A tryptophan, with its broad aromatic side chain, sits in a helical stretch of the site considered here on bacterial 7,8-dihydroneopterin aldolase. The binder is an antibody Fv.

Target sequence: MDIVFIKQLQVDTVIGVYDWEKSILQRLLLDLTLTTDNQRAAATDDIGLTLDYAVIAEKVTALITAQPIELIETVAERVAQMLLTDFATSKVEVTVSKPGAVAQALTVGVHIVRSANDIRPPRRSV

Starting design: VH: QVQLQESGPGLVKPSETLSLTCTVSGFLLGNYGWHWVRQAPGKGLEWLGVIAPNGTAYYNTPFTSRLTISVDTSKNQFSLKLSSVTAADTAVYYCARNDETAFGHWGQGTLVTVSS VL: EIVLTQSPDFQSVTPKEKVTITCRASQSVSTNLHWYQQKPDQSPKLLIKHASTLESGIPSRFSGSGSGTDFTLTINSLEAEDAATYYCQQAYGPPSTFGQGTKLEIK

All structures and binding outcomes here are computed predictions, and none has been measured. Numbering runs sequentially along each chain rather than by an antibody scheme. Each mutant is made from, and compared with, the template, meaning the best design so far.

## Mutant 1

What do heavy-chain N98Q and light-chain P94H do to the starting design?

Prediction: They are predicted to impair binding severely, so neither is kept. Light-chain P94 in CDR-L3 rests against target V14, S23, I24 and L25, while heavy-chain N98 in CDR-H3 only grazes target D19, W20 and S23. The mutant cannot be placed reliably on the target. Histidine may fit poorly where the compact proline sits, but either substitution could be responsible.

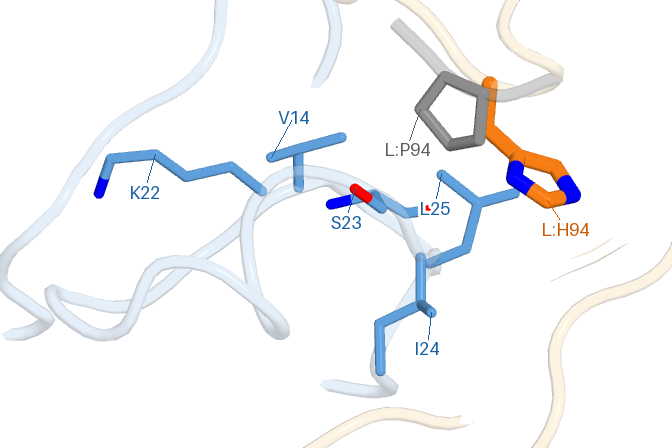
Light-chain P94H is laid onto the template's pose, with the old side chain gray, the new one orange, and target V14, K22, S23, I24 and L25 blue. Here and below, any dashes link polar atoms that lie close in one sampled model; the discussion ignores those that don't recur across predictions.

## Mutant 2

How does heavy-chain A52V fare with light-chain G93F?

Prediction: The pair is predicted to boost binding greatly, and this mutant becomes the template. The CDR-L3 glycine has no lasting contact, whereas phenylalanine reaches target T13, V14, L25, T65, Q67 and P68. In CDR-H2, valine keeps alanine's contact with target W20 and adds I24. Heavy-chain T101 also gains a backbone hydrogen bond to target D19, while heavy-chain Y58 leaves target L25. Burying more nonpolar surface probably helps, though the credit cannot be divided.

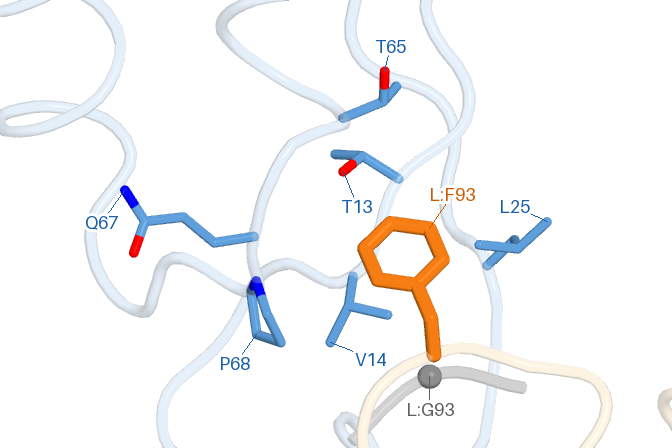
Light-chain G93F is shown with target T13, V14, L25, T65, Q67 and P68.

## Mutant 3

What happens with heavy-chain Y58I alone?

Prediction: It is predicted to diminish binding sharply and is dropped. Both side chains at this CDR-H2 position lie against target I24, and heavy-chain N54 gains contact with target W20. These contacts do not explain the loss. Tyrosine's flat ring may offer a fit that branched isoleucine cannot.

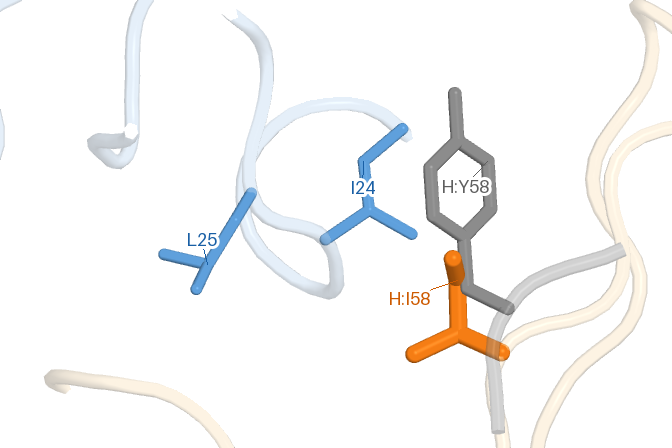
Heavy-chain Y58I appears beside target I24 and L25.

## Mutant 4

What follows from heavy-chain Y32D and N98V?

Prediction: Together they are predicted to improve binding, and both enter the template. In CDR-H1, tyrosine and aspartate alike only brush target W20. Heavy-chain N98 hydrogen-bonds to target S23 in the outgoing template, and valine gives this up for a faint contact with target D19. The contacts offer no clear reason for the gain.

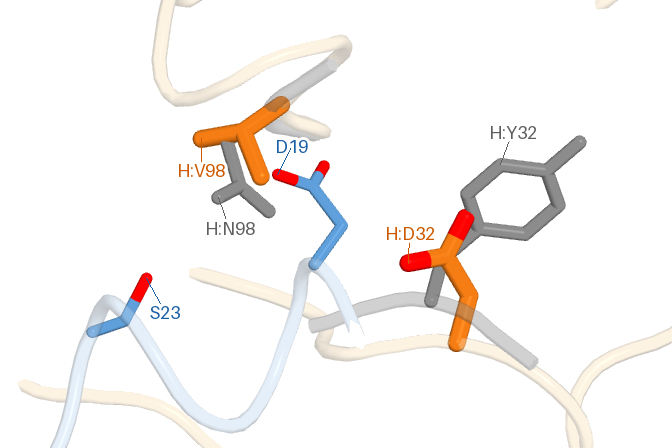
Heavy-chain N98V and Y32D are drawn with target D19 and S23.

## Mutant 5

How do light-chain Y92R and F93Y affect the design?

Prediction: Predicted binding is about the same, so the template stands. In CDR-L3, arginine keeps tyrosine's contact with target P68 but loses Q67. Light-chain F93 lies against target V14, L25, T65 and P68; its replacement retains only P68 and hydrogen-bonds to the backbone of target A66. The polar bond may offset some lost packing.

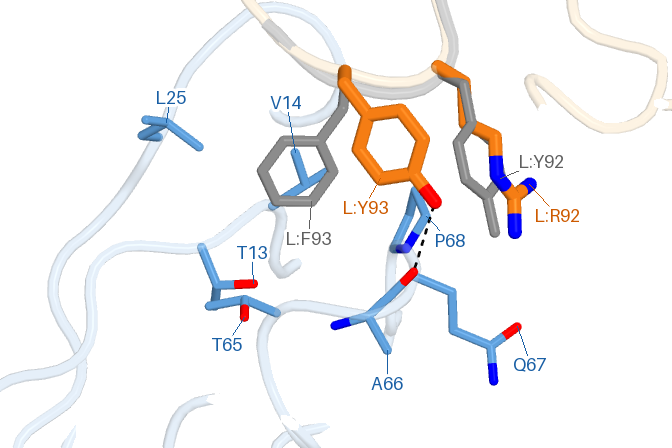
Light-chain F93Y and Y92R are shown with target V14, L25, T65, A66, Q67 and P68.

## Mutant 6

What if light-chain F93Y is paired with heavy-chain V52I?

Prediction: This is predicted to leave binding essentially unchanged, and neither substitution is kept. Isoleucine meets target W20 and I24 just as valine does, so its extra carbon finds no new partner. Tyrosine here keeps target V14 and L25 but loses T65 and P68. That position seems to tolerate either aromatic ring.

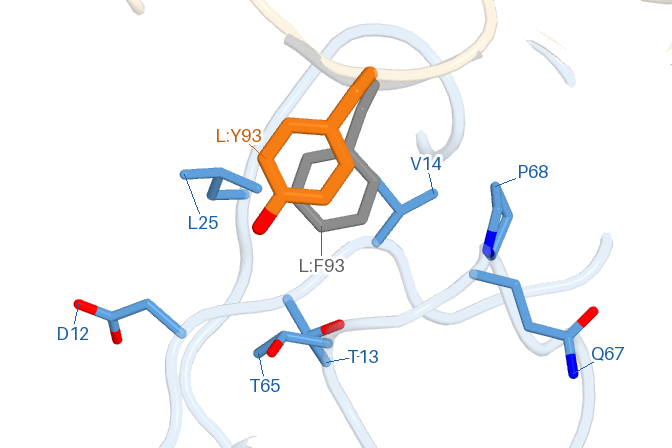
Light-chain F93Y appears with target residues including V14, L25, T65 and P68.

## Mutant 7

What comes of heavy-chain D32Y with light-chain A91S?

Prediction: Little change in binding is predicted, and the template stays. Before and after, the heavy-chain position only skims target W20, and the CDR-L3 position only skims target K22. A close approach of like charges, heavy-chain D99 and target D19, disappears without evident benefit. Restoring tyrosine at so little cost hints that heavy-chain N98V matters more in mutant 4, although the serine clouds that comparison.

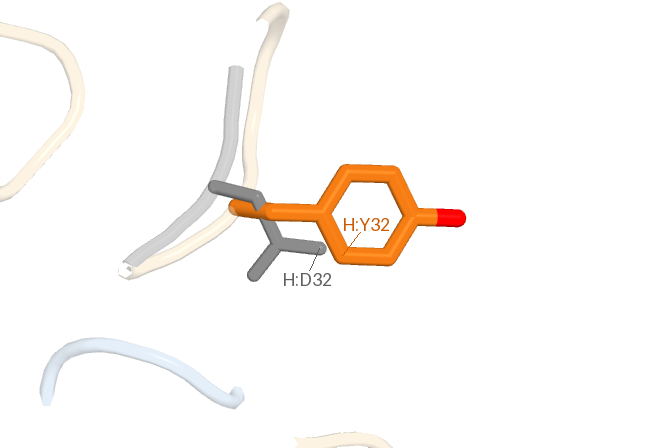
Heavy-chain D32Y is shown with no target residue near enough to draw.

## Mutant 8

How do heavy-chain V52I and Y58M fare together?

Prediction: They are predicted to impair binding and are set aside. Isoleucine keeps target W20 but loses I24, while methionine touches target I24 and adds L25. Heavy-chain D99 again moves away from target D19. Since the isoleucine is tolerated in mutant 6, losing the tyrosine ring is the likelier cause.

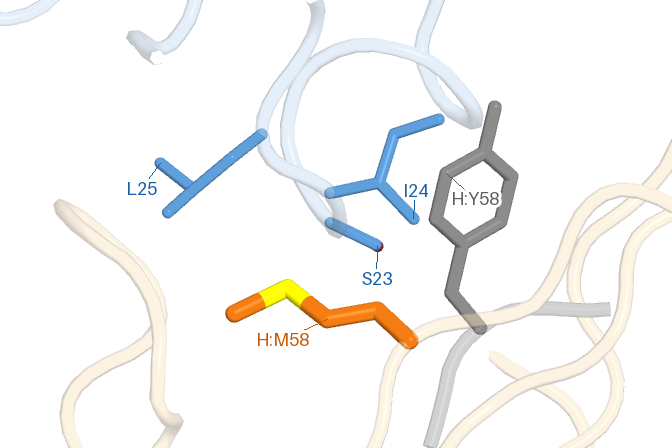
Heavy-chain Y58M is drawn beside target S23, I24 and L25.

## Mutant 9

What is the effect of heavy-chain T101S with light-chain Y92R?

Prediction: Binding is predicted to hold roughly steady, leaving the template in place. In CDR-H3, serine preserves the backbone hydrogen bond to target D19 but, lacking threonine's methyl group, loses target K22. Arginine keeps target P68 and loses Q67. Light-chain F93 shifts from target V14, L25 and T65 toward A66 and Q67, so gains and losses may cancel.

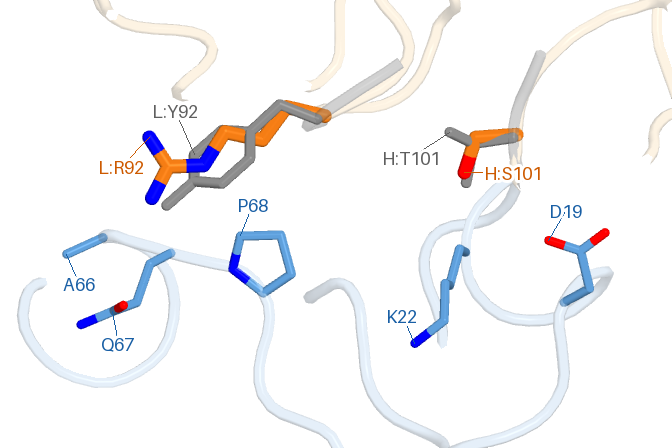
Light-chain Y92R and heavy-chain T101S appear with target D19, K22, A66, Q67 and P68.

## Mutant 10

What about heavy-chain Y58R with light-chain N32Y?

Prediction: This combination is predicted to diminish binding and is not carried forward. Arginine retains the contact with target I24 and hydrogen-bonds to the backbone of L25, while light-chain F93 picks up target T13. Neither side chain at the CDR-L1 position engages the target consistently. The new bond may be a poor exchange for tyrosine's ring.

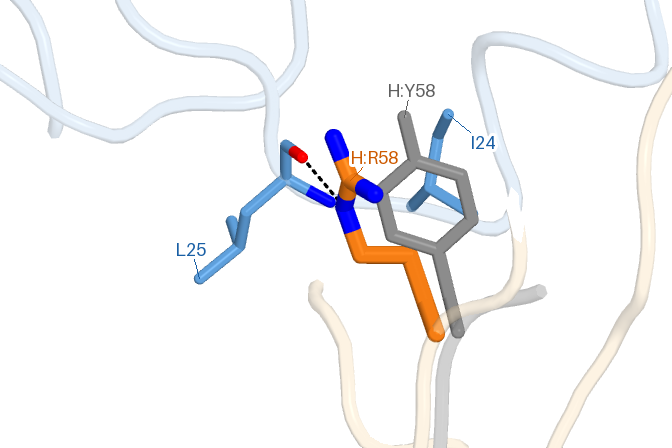
Heavy-chain Y58R is shown next to target I24 and L25.

## Mutant 11

What does light-chain Y92R do by itself?

Prediction: It is predicted to improve binding and joins the template. Like tyrosine, arginine lies against both target Q67 and P68, whereas in mutants 5 and 9 it holds only P68. That may explain the difference, with the accompanying substitutions masking a benefit. Light-chain F93 trades target V14, L25 and T65 for A66 and Q67, but it also does so in mutant 9, so this shift alone cannot account for the gain.

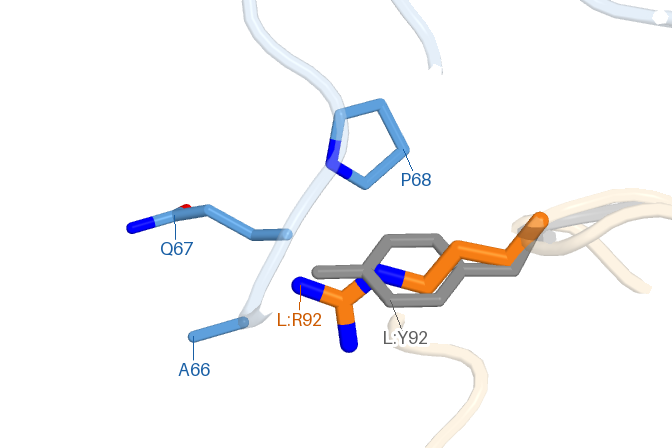
Light-chain Y92R is drawn with target A66, Q67 and P68.

## Mutant 12

What happens with heavy-chain T101Q and light-chain P94L?

Prediction: The two are predicted to impair binding drastically, and the template is retained. Threonine provides a backbone hydrogen bond to target D19 and contact with K22, while proline nestles against target V14, S23, I24 and L25. No trustworthy arrangement emerges for the mutant. Both mutants lacking this proline behave alike, suggesting that its rigid ring matters, though neither isolates it.

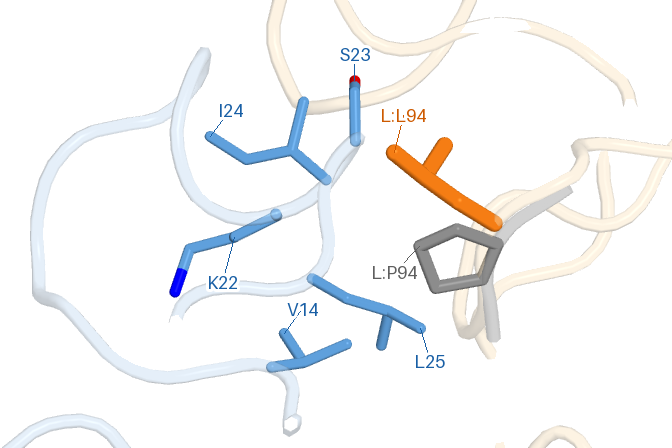
Light-chain P94L is laid onto the template's pose beside target V14, K22, S23, I24 and L25.

## Mutant 13

How does heavy-chain Y58M fare alongside light-chain A91D?

Prediction: The pairing is predicted to diminish binding and is dropped. Methionine keeps target I24 and adds L25, and heavy-chain N54 reaches target W20. Aspartate, like alanine, hardly meets target K22, despite their opposite charges. Heavy-chain D99 moves off target D19, but heavy-chain E100 and T101 lose their backbone hydrogen bonds to it. Those lost bonds or the missing ring could be responsible.

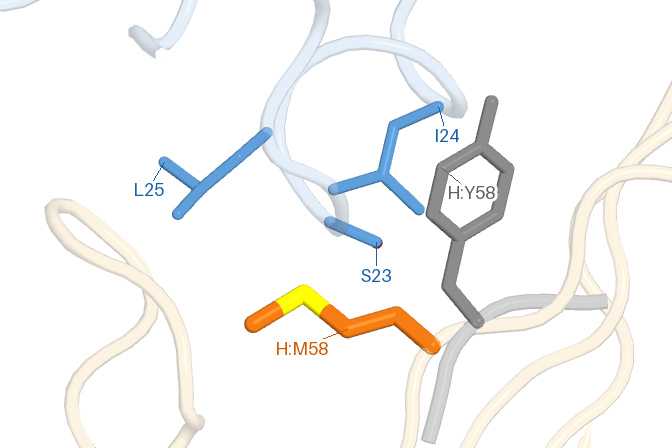
Heavy-chain Y58M appears with target S23, I24 and L25.

## Mutant 14

What do heavy-chain P53V and Y58Q do?

Prediction: They are predicted to impair binding greatly, so neither is adopted. The CDR-H2 proline rests on target W20, a contact that valine does not sustain. Glutamine keeps target I24, adds L25 and hydrogen-bonds to its backbone. The loss of either ring plausibly outweighs these additions.

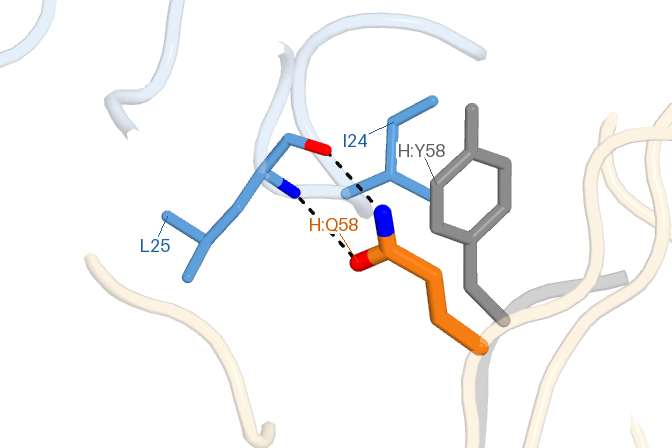
Heavy-chain Y58Q is shown beside target I24 and L25.

## The overall best design

Mutant 11 ranks highest. Its substitutions, heavy-chain Y32D, A52V and N98V with light-chain Y92R and G93F, are together predicted to boost binding greatly over the start. The modelled interface carries moderate confidence.

Final design: VH: QVQLQESGPGLVKPSETLSLTCTVSGFLLGNDGWHWVRQAPGKGLEWLGVIVPNGTAYYNTPFTSRLTISVDTSKNQFSLKLSSVTAADTAVYYCARVDETAFGHWGQGTLVTVSS VL: EIVLTQSPDFQSVTPKEKVTITCRASQSVSTNLHWYQQKPDQSPKLLIKHASTLESGIPSRFSGSGSGTDFTLTINSLEAEDAATYYCQQARFPPSTFGQGTKLEIK

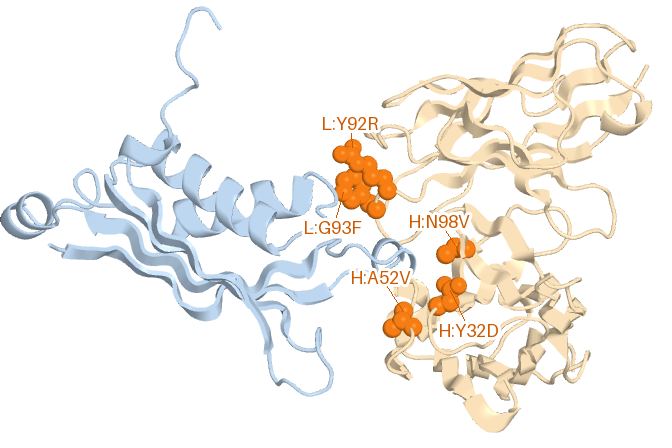
The whole final complex shows the target in pale blue and the binder in pale orange, with side chains that differ from the start as orange spheres.

## What does this target want from a binder?

The predictions favor nonpolar packing from CDR-H2 and CDR-L3. On the heavy chain, that means valine or isoleucine at 52 and proline at 53 against target W20, with tyrosine at 58 against target I24. On the light chain, it means arginine at 92 and an aromatic ring at 93 near target Q67 and P68, plus proline at 94 against target V14 and S23 to L25. Heavy-chain E100 and T101 add backbone hydrogen bonds to target D19.

The predictions argue against replacing heavy-chain Y58, since every mutant doing so ranks lower, even with an added hydrogen bond. They also favor keeping light-chain P94 and heavy-chain P53 and preserving the bonds to target D19, although that evidence comes only from paired substitutions.